# Editing a minibinder against an Apilactobacillus DUF2513 protein

The target was a DUF2513 domain-containing protein from Apilactobacillus.

Target sequence: MKLNHECVRKCLLVLENNIGVANAVDSKKLINALDYDKDESFYALQKLSEGGFIVGGPTVLYPVGGAQKHYAPITDITWKGHEYLDAIRDDKIWKKAKSATSSLKSVSLSVMKDVASHFLTEYIKGNLM

Starting binder: SREYKEELIEEAVYILRRILEKRGKSDEEIEEKVRKLRKAAERLSPSIIKHLIEELEEEDEEA

Computed backbone of the complex, before any changes:
């Protein structure tokens, strides 16, 4: 399944507003509340967790009898997740990052993070000079 | 930590001042840009401030 980076961004923005000290987010409730396809949202959160952007979230287990979805709570946004949020929270920076990567067949979260961070720092630098 | 972030902000401010001084900017213009940098950095993580420092260092070398 192809990663929907708009869905990833939306997931992080919602998590930022809902995760607090001793306050986790139910990953199934989050998936059901988003305006994205449920499999897309599941996949976005799964990749955020695998990439080290969030702690917890949905995963697939492979018991005897086939693949089974598991909906662990999301307990934290990591330092890496917050770095990405800093870069993508502003719509202008996000639009530039999407435009810069739009011709690529597949873009990882790490690549998108590096691209967005570049545009954020370039924007800040440009306002100072 | 907050102390680490403050150190990074001051490093960025120092480099920015040096660049703007090399470019002949007035003291008033330099202080305005420093205020803008401090304000922008308040909302940023330390990691993003480190990236900004790297960009400023490259700019300083080109000046």
């Amino acid at each position: 399944m192809k990663l929907n980076h708009e869905c990833v961004r939306k997931c992080l923005l919602v998590l930022e507003n809902n995760i607090g000290v001793a306050n986790a987010v139910d990953s199934k409730k989050l998936i059901n509340a988003l305006d994205y396809d449920k499999d897309e949202s599941f996949y976005a959160l799964q990749k955020l967790s695998e990439g080290g952007f969030i702690v917890g979230g949905p995963t697939v287990l492979y018991p005897v009898g086939g693949a089974q979805k598991h909906y662990a709570p999301i307990t934290d946004i990591t330092w890496k997740g917050h770095e990405y949020l800093d870069a993508i929270r502003d719509d202008k920076i996000w639009k530039k990052a999407k435009s810069a990567t739009s011709s690529l067949k597949s873009v990882s979260l790490s690549v998108m993070k590096d691209v967005a961070s570049h545009f954020l720092t370039e924007y800040i630098k440009g306002n100072l000079m | 930590s907050r102390e680490y972030k403050e150190e990074l902000i001051e490093e960025a401010v120092y480099i920015l001042r040096r660049i703007l001084e090399k470019r002949g900017k007035s003291d008033e213009e330099i202080e305005e840009k420093v205020r803008k940098l401090r304000k922008a950095a308040e909302r940023l993580s330390p990691s993003i401030i480190k990236h900004l420092i790297e960009e400023l260092e490259e700019e300083d070398e080109e000046a």

Nothing here was measured: the structures were predicted, and each outcome came from comparing the computed interfaces of two designs.

## R23M, L37M and L52Y

The variant with R23M, L37M and L52Y was predicted to bind worse than its parent, the starting design. In the parent, binder Leu37 on helix 2 packed against target Leu128, and Leu52 on helix 3 lay against target Ile124 and Lys125. Binder Arg23 on helix 1 only brushed target Met129.

The variant could not be placed reliably, so its new contacts were unknown. Tyrosine may have been too bulky for the space leucine filled, but any of the edits could have contributed.

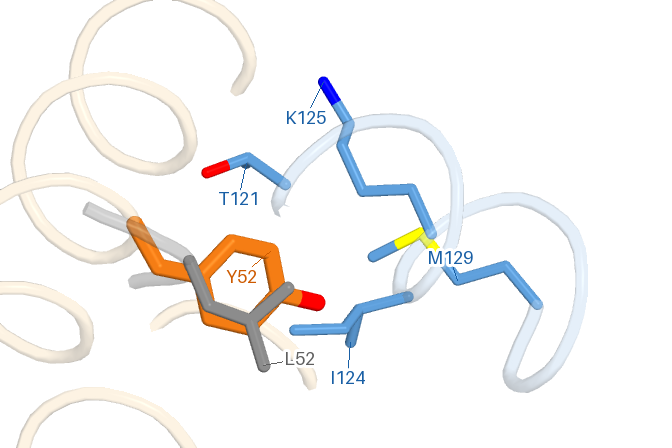
L52Y near target Thr121, Ile124, Lys125 and Met129, with the old side chain in gray, the new one in orange and target residues in blue. These views use one predicted model apiece and draw its polar contacts as dashes; the description keeps to bonds found in a majority of the models.

## L52F and E59R

Predicted affinity was lower with L52F and E59R, and the binding geometry became uncertain. Phenylalanine kept binder position 52 hydrophobic but put a rigid ring where leucine had met target Ile124 and Lys125. Further along helix 3, binder Glu59 had formed a salt bridge with that same lysine and packed against target Met129. Arginine reversed its charge, plausibly turning attraction into repulsion, though the two edits could not be separated.

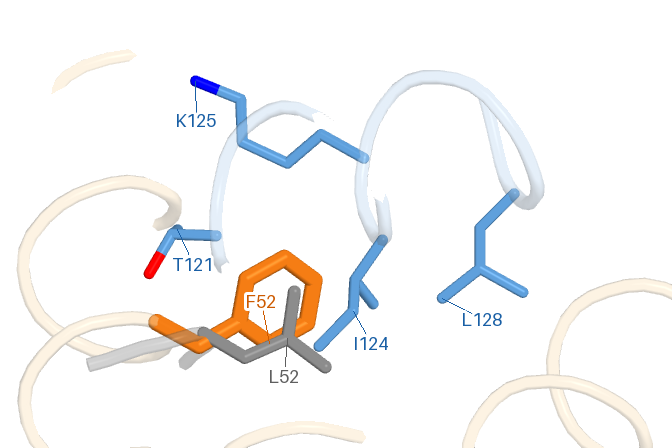
L52F beside target Thr121, Ile124, Lys125 and Leu128.

## K33Y

K33Y alone gave a poorer predicted binder. Binder Lys33 on helix 2 had rested against target Leu128, a useful reminder that lysine has a flexible hydrocarbon stem that can cover a nonpolar neighbor. A stiff tyrosine ring perhaps could not follow the same path, although there was no dependable structure to check.

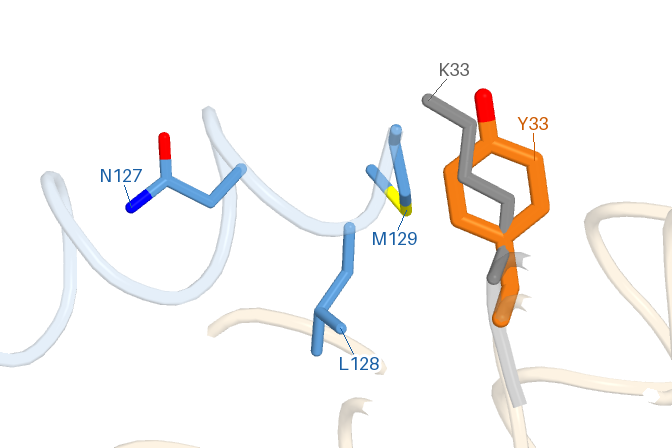
K33Y with target Asn127, Leu128 and Met129.

## R23K, S47D and L56Y

The calculation disfavored the combination of R23K, S47D and L56Y. Binder Ser47, near the start of helix 3, had packed against target Glu83 and hydrogen-bonded to it. Aspartate would have put a negative charge beside that acid, which offered a simple possible explanation.

The other edits changed marginal contacts: binder Arg23 had grazed target Met129, and Leu56 had grazed target Lys125 and Met129. With no clear placement for the variant, their share was unknown.

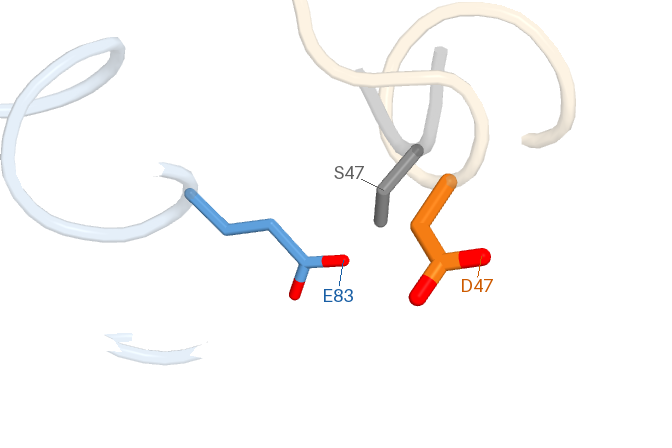
S47D next to target Glu83.

## L37I and E55Q

With L37I and E55Q, predicted affinity was about unchanged, and the starting design remained the parent. Isoleucine moved the branch point of the binder side chain that had packed on target Leu128. Glutamine removed the charge behind the salt bridge from binder Glu55, on helix 3, to target Lys125, while keeping its size and an ability to hydrogen-bond.

The result hinted that this salt bridge was dispensable, but the variant's position on the target was too uncertain to show what replaced it.

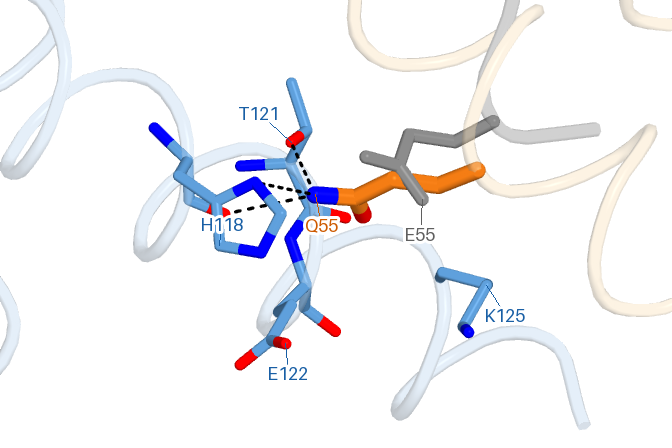
E55Q among target His118, Thr121, Glu122 and Lys125.

## E59N

E59N made the design less likely to bind, by the model. Asparagine is neutral and shorter than glutamate, so it could not reproduce binder Glu59's salt bridge to target Lys125 and might not have reached target Met129. No trustworthy complex emerged, but together with the earlier E59R variant, this suggested that an acid suited the position.

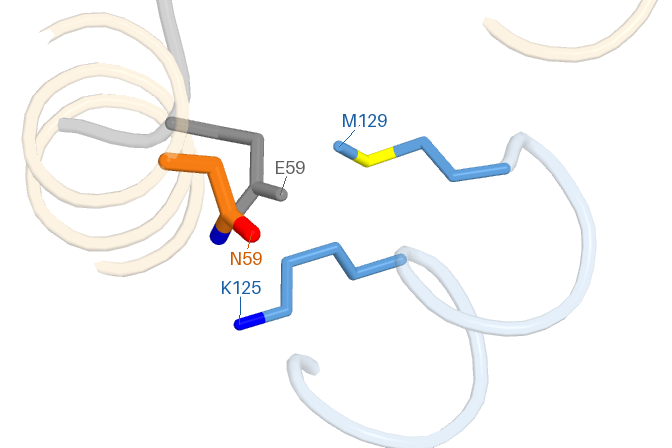
E59N near target Lys125 and Met129.

## K36L and H51R

The variant carrying K36L and H51R was predicted to bind far better and became the parent. Binder His51 on helix 3 had made only slight contact with target Thr121. Arginine, longer and positively charged, formed a salt bridge with target Asp114 and packed along Ser117 and Thr121. Binder Glu55 also changed partners, trading its salt bridge with target Lys125 for a hydrogen bond to Thr121.

On helix 2, binder Lys36 had skimmed target Leu128, and leucine likewise only skimmed Asn127 and Leu128. The contacts made Arg51 the likelier contributor, but neither edit was tested alone.

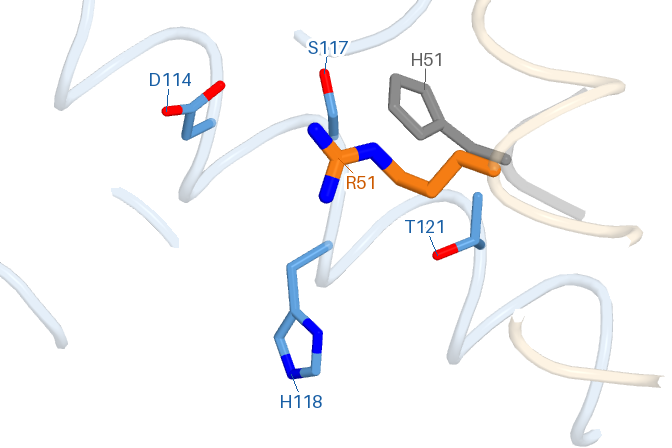
H51R with target Asp114, Ser117, His118 and Thr121.

## S45A and R51M

Predicted affinity fell sharply with S45A and R51M. Binder Ser45, in the loop before helix 3, had hydrogen-bonded to target Asp86 through both its backbone and its side chain, and alanine lacked the hydroxyl for the latter. Methionine kept much of binder Arg51's length but none of the charge that paired with target Asp114. Either loss, or both, could have explained why the model no longer settled on a binding mode.

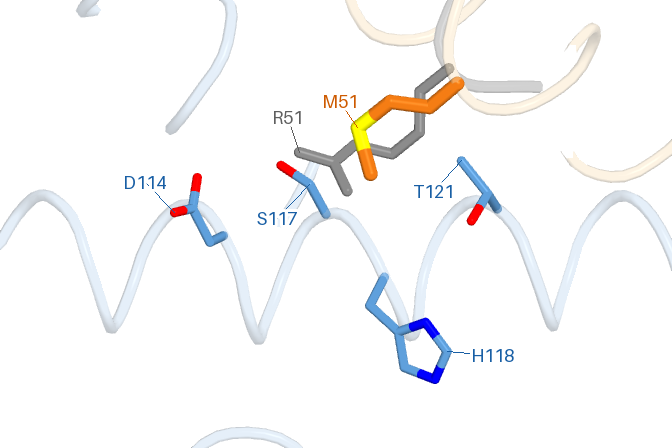
R51M facing target Asp114, Ser117, His118 and Thr121.

## L37I, L52Y and E55K

Combining L37I, L52Y and E55K produced a much poorer predicted binder with no reliable placement. In the parent, binder Leu37 packed on target Leu128 and Leu52 on target Ile124. Binder Glu55 hydrogen-bonded to target Thr121 but sat close to the like-charged Glu122.

Lysine might have relieved that repulsion, yet it would also have brought a positive charge near target Lys125. This was also another disfavored variant with a ring at binder position 52, suggesting crowding without proving it.

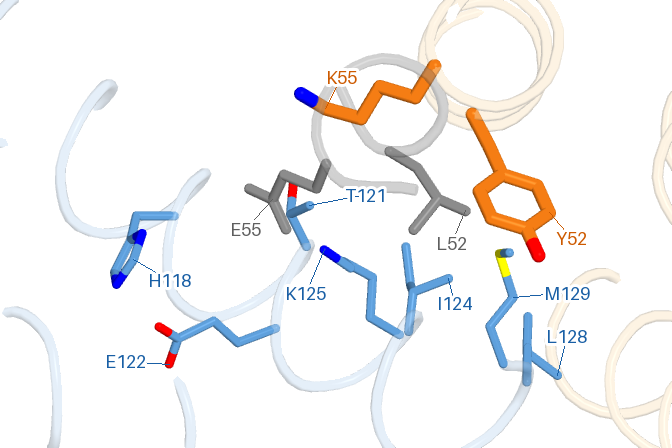
L52Y and E55K near target Thr121, Glu122, Ile124 and Lys125.

## L36I, R51H and E59L

L36I, R51H and E59L together were strongly disfavored by the calculation. Isoleucine altered a binder position that scarcely reached target Asn127 and Leu128. The other edits each removed a salt-bridging side chain: binder Arg51, paired with target Asp114, reverted to a shorter and usually neutral histidine, while Glu59, paired with target Lys125, became nonpolar. Losing both pairs was a reasonable explanation, though the resulting complex was too uncertain to inspect.

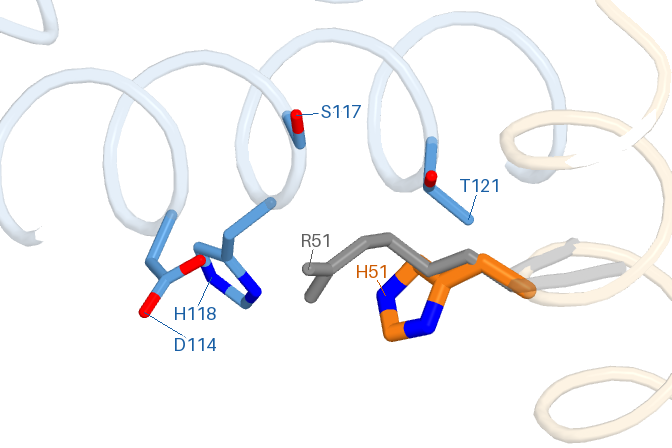
R51H beside target Asp114, Ser117, His118 and Thr121.

## S45K

On its own, S45K was predicted to bind far worse. Charge alone might have recommended lysine here, since target Glu83 and Asp86 lay nearby. However, binder Ser45 had held Asp86 with short-range backbone and side-chain hydrogen bonds, and lysine carries its donor at the end of a long, mobile chain. The geometry may have mattered more than the charge, although the variant yielded no credible binding arrangement.

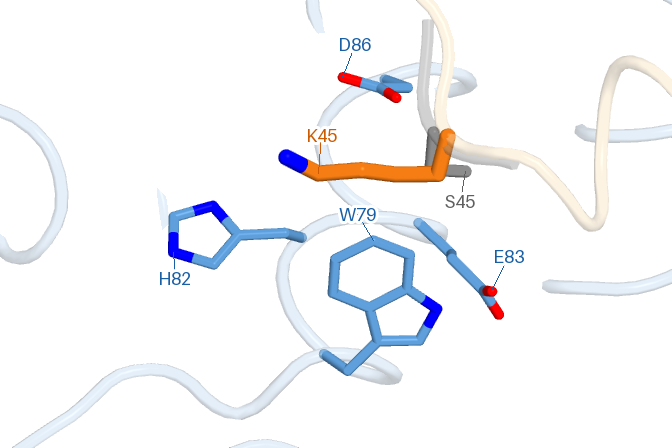
S45K among target Trp79, His82, Glu83 and Asp86.

## L56D

L56D left the design much less likely to bind, by the model. Binder Leu56 on helix 3 had touched target Lys125 and Met129 only lightly, so its contacts did not explain the size of the drop, and the variant's placement was unresolved. Aspartate is a poor helix former and is costly to bury, so it may have disturbed the binder's own packing.

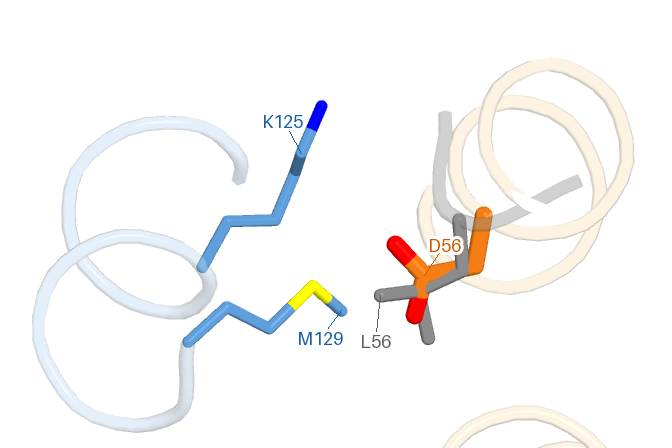
L56D near target Lys125 and Met129.

## S45H

The calculation favored S45H, and this variant became the parent. Histidine gave up serine's side-chain hydrogen bond to target Asp86 but kept the one from the backbone. It also hydrogen-bonded to the backbone of target Trp79 and packed against Trp79, His82 and Glu83. Nearby, binder Leu44 regained packing on target Ile124, and binder Ser47 gained a hydrogen bond to Trp79.

A compact, polar ring seemed to suit this site because it could cover surface and make a directed hydrogen bond at once.

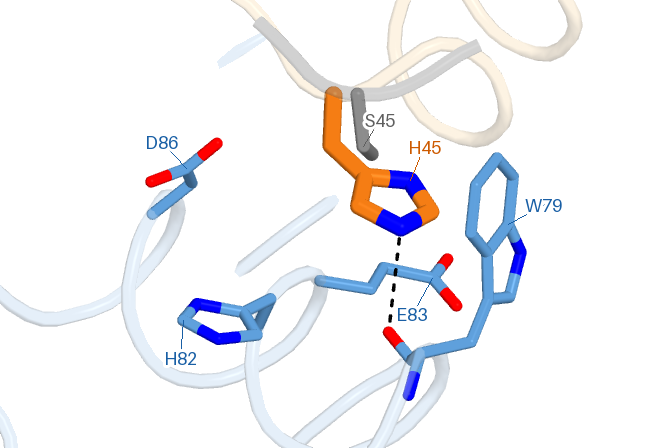
S45H with target Trp79, His82, Glu83 and Asp86.

## H45R

Predicted affinity was far lower after H45R. Arginine still packed against target Trp79, His82 and Glu83, but histidine's hydrogen bond to the Trp79 backbone and the backbone bond to Asp86 both disappeared. Binder Ser47 switched its hydrogen bond from target Trp79 to Glu83 while losing its packing on that glutamate, and binder Ile48 lost its packing on target Asp86.

As with lysine, a long cation apparently could not preserve the loop's fit, even with acids close by.

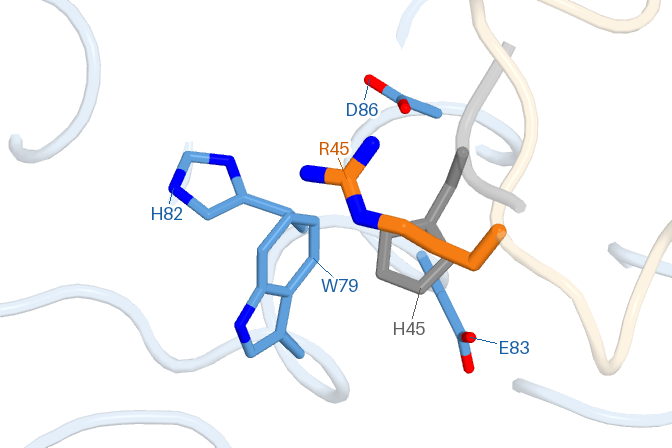
H45R against target Trp79, His82, Glu83 and Asp86.

## H45N

H45N gave a poorer predicted binder, though the drop was smaller than with arginine. Asparagine retained the backbone bond to target Asp86, hydrogen-bonded to Trp79 and packed on Glu83, but it lacked histidine's packing against Trp79 and His82. Binder Leu44 lost its packing on target Ile124, as did Ile48 on Asp86, and binder Ser47 again turned from Trp79 to Glu83.

Arginine had kept the packing at this position and asparagine much of the hydrogen bonding, which suggested that the site rewarded having both.

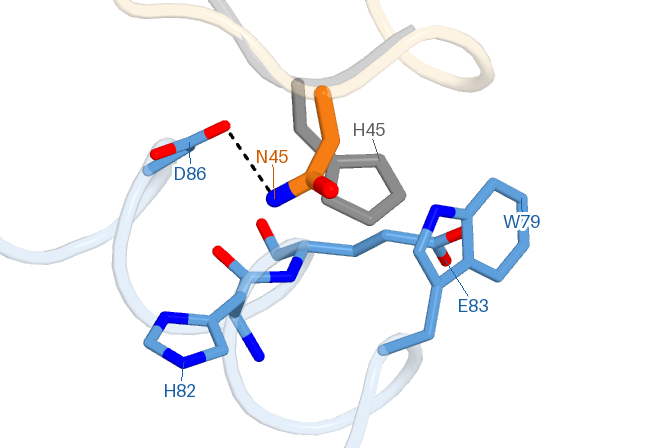
H45N beside target Trp79, His82, Glu83 and Asp86.

## R43K, S47G and E55S

The variant with R43K, S47G and E55S was predicted to bind better, and all three edits were kept. Binder Glu55 had hydrogen-bonded to target Thr121 while sitting near the negative Glu122. Serine removed that like-charge pairing and hydrogen-bonded to both Glu122 and Lys125, as a hydroxyl can by donating and accepting.

Binder position 43 on helix 2 only grazed target Asp86, whether arginine or lysine. Glycine gave up binder Ser47's bond to target Trp79 and most of its contact with Glu83. Packing was also lost between binder Ile48 and target Asp86, and between binder Glu59 and target Met129. Ser55 offered the clearest rationale, but its effect was not isolated.

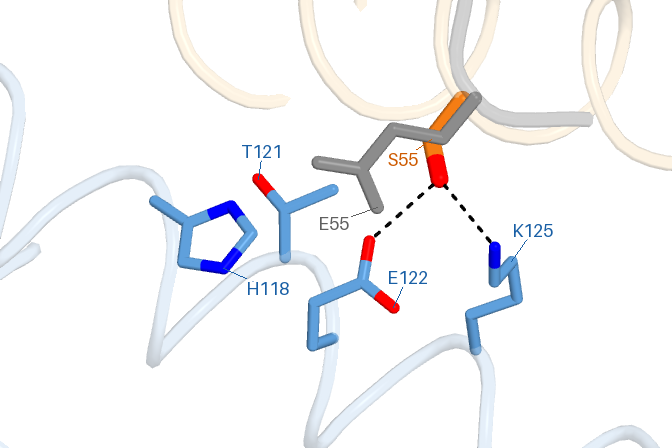
E55S with target His118, Thr121, Glu122 and Lys125.

## The resulting design

That last variant was the best overall, with a confidently modelled interface and far higher predicted affinity than the starting design. It carried K36L, R43K, S45H, S47G, H51R and E55S.

Final binder: SREYKEELIEEAVYILRRILEKRGKSDEEIEEKVRLLRKAAEKLHPGIIKRLIESLEEEDEEA

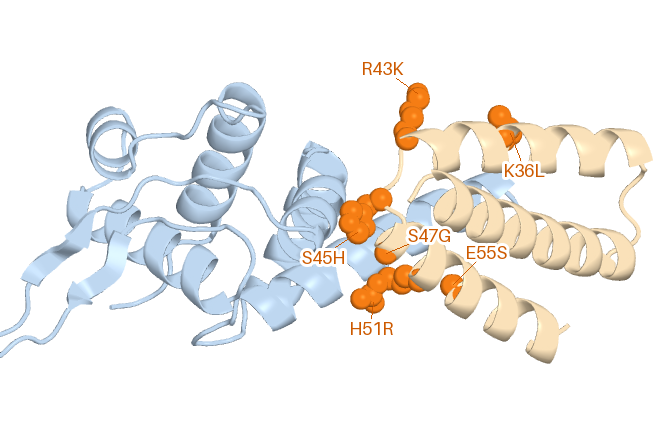
The whole final complex, with the target in pale blue, the binder in pale orange and side chains that differ from the start as orange spheres.

## What the target wanted from a binder

The predictions favored a largely aliphatic surface over target Leu120, Ile124, Leu128 and Met129, supplied by binder Leu16, Ile19, Leu37, Leu44, Ile48 and Leu52. Binder Lys33 added packing on Leu128 and a hydrogen bond to the target Asn127 backbone, while binder Leu56 packed on target Lys125. Binder Pro46 rested on target Trp79, and the clearest single-edit gain came from His45, which combined ring packing there with hydrogen bonds to the Trp79 backbone and Asp86.

Along helix 3, the favored pattern was a long cation at binder position 51 for target Asp114, despite the nearby Lys113, a small hydroxyl at 55 for target Glu122 and Lys125, and an acid at 59 for Lys125. The evidence for 51 and 55 came only from combined edits.

The calculations argued against lysine or arginine at binder position 45, tyrosine at 33, aspartate at 56 and loss of the acid at 59. More tentatively, because other edits came with them, they also disfavored aromatic rings at 52 and an acid at 47 facing target Glu83.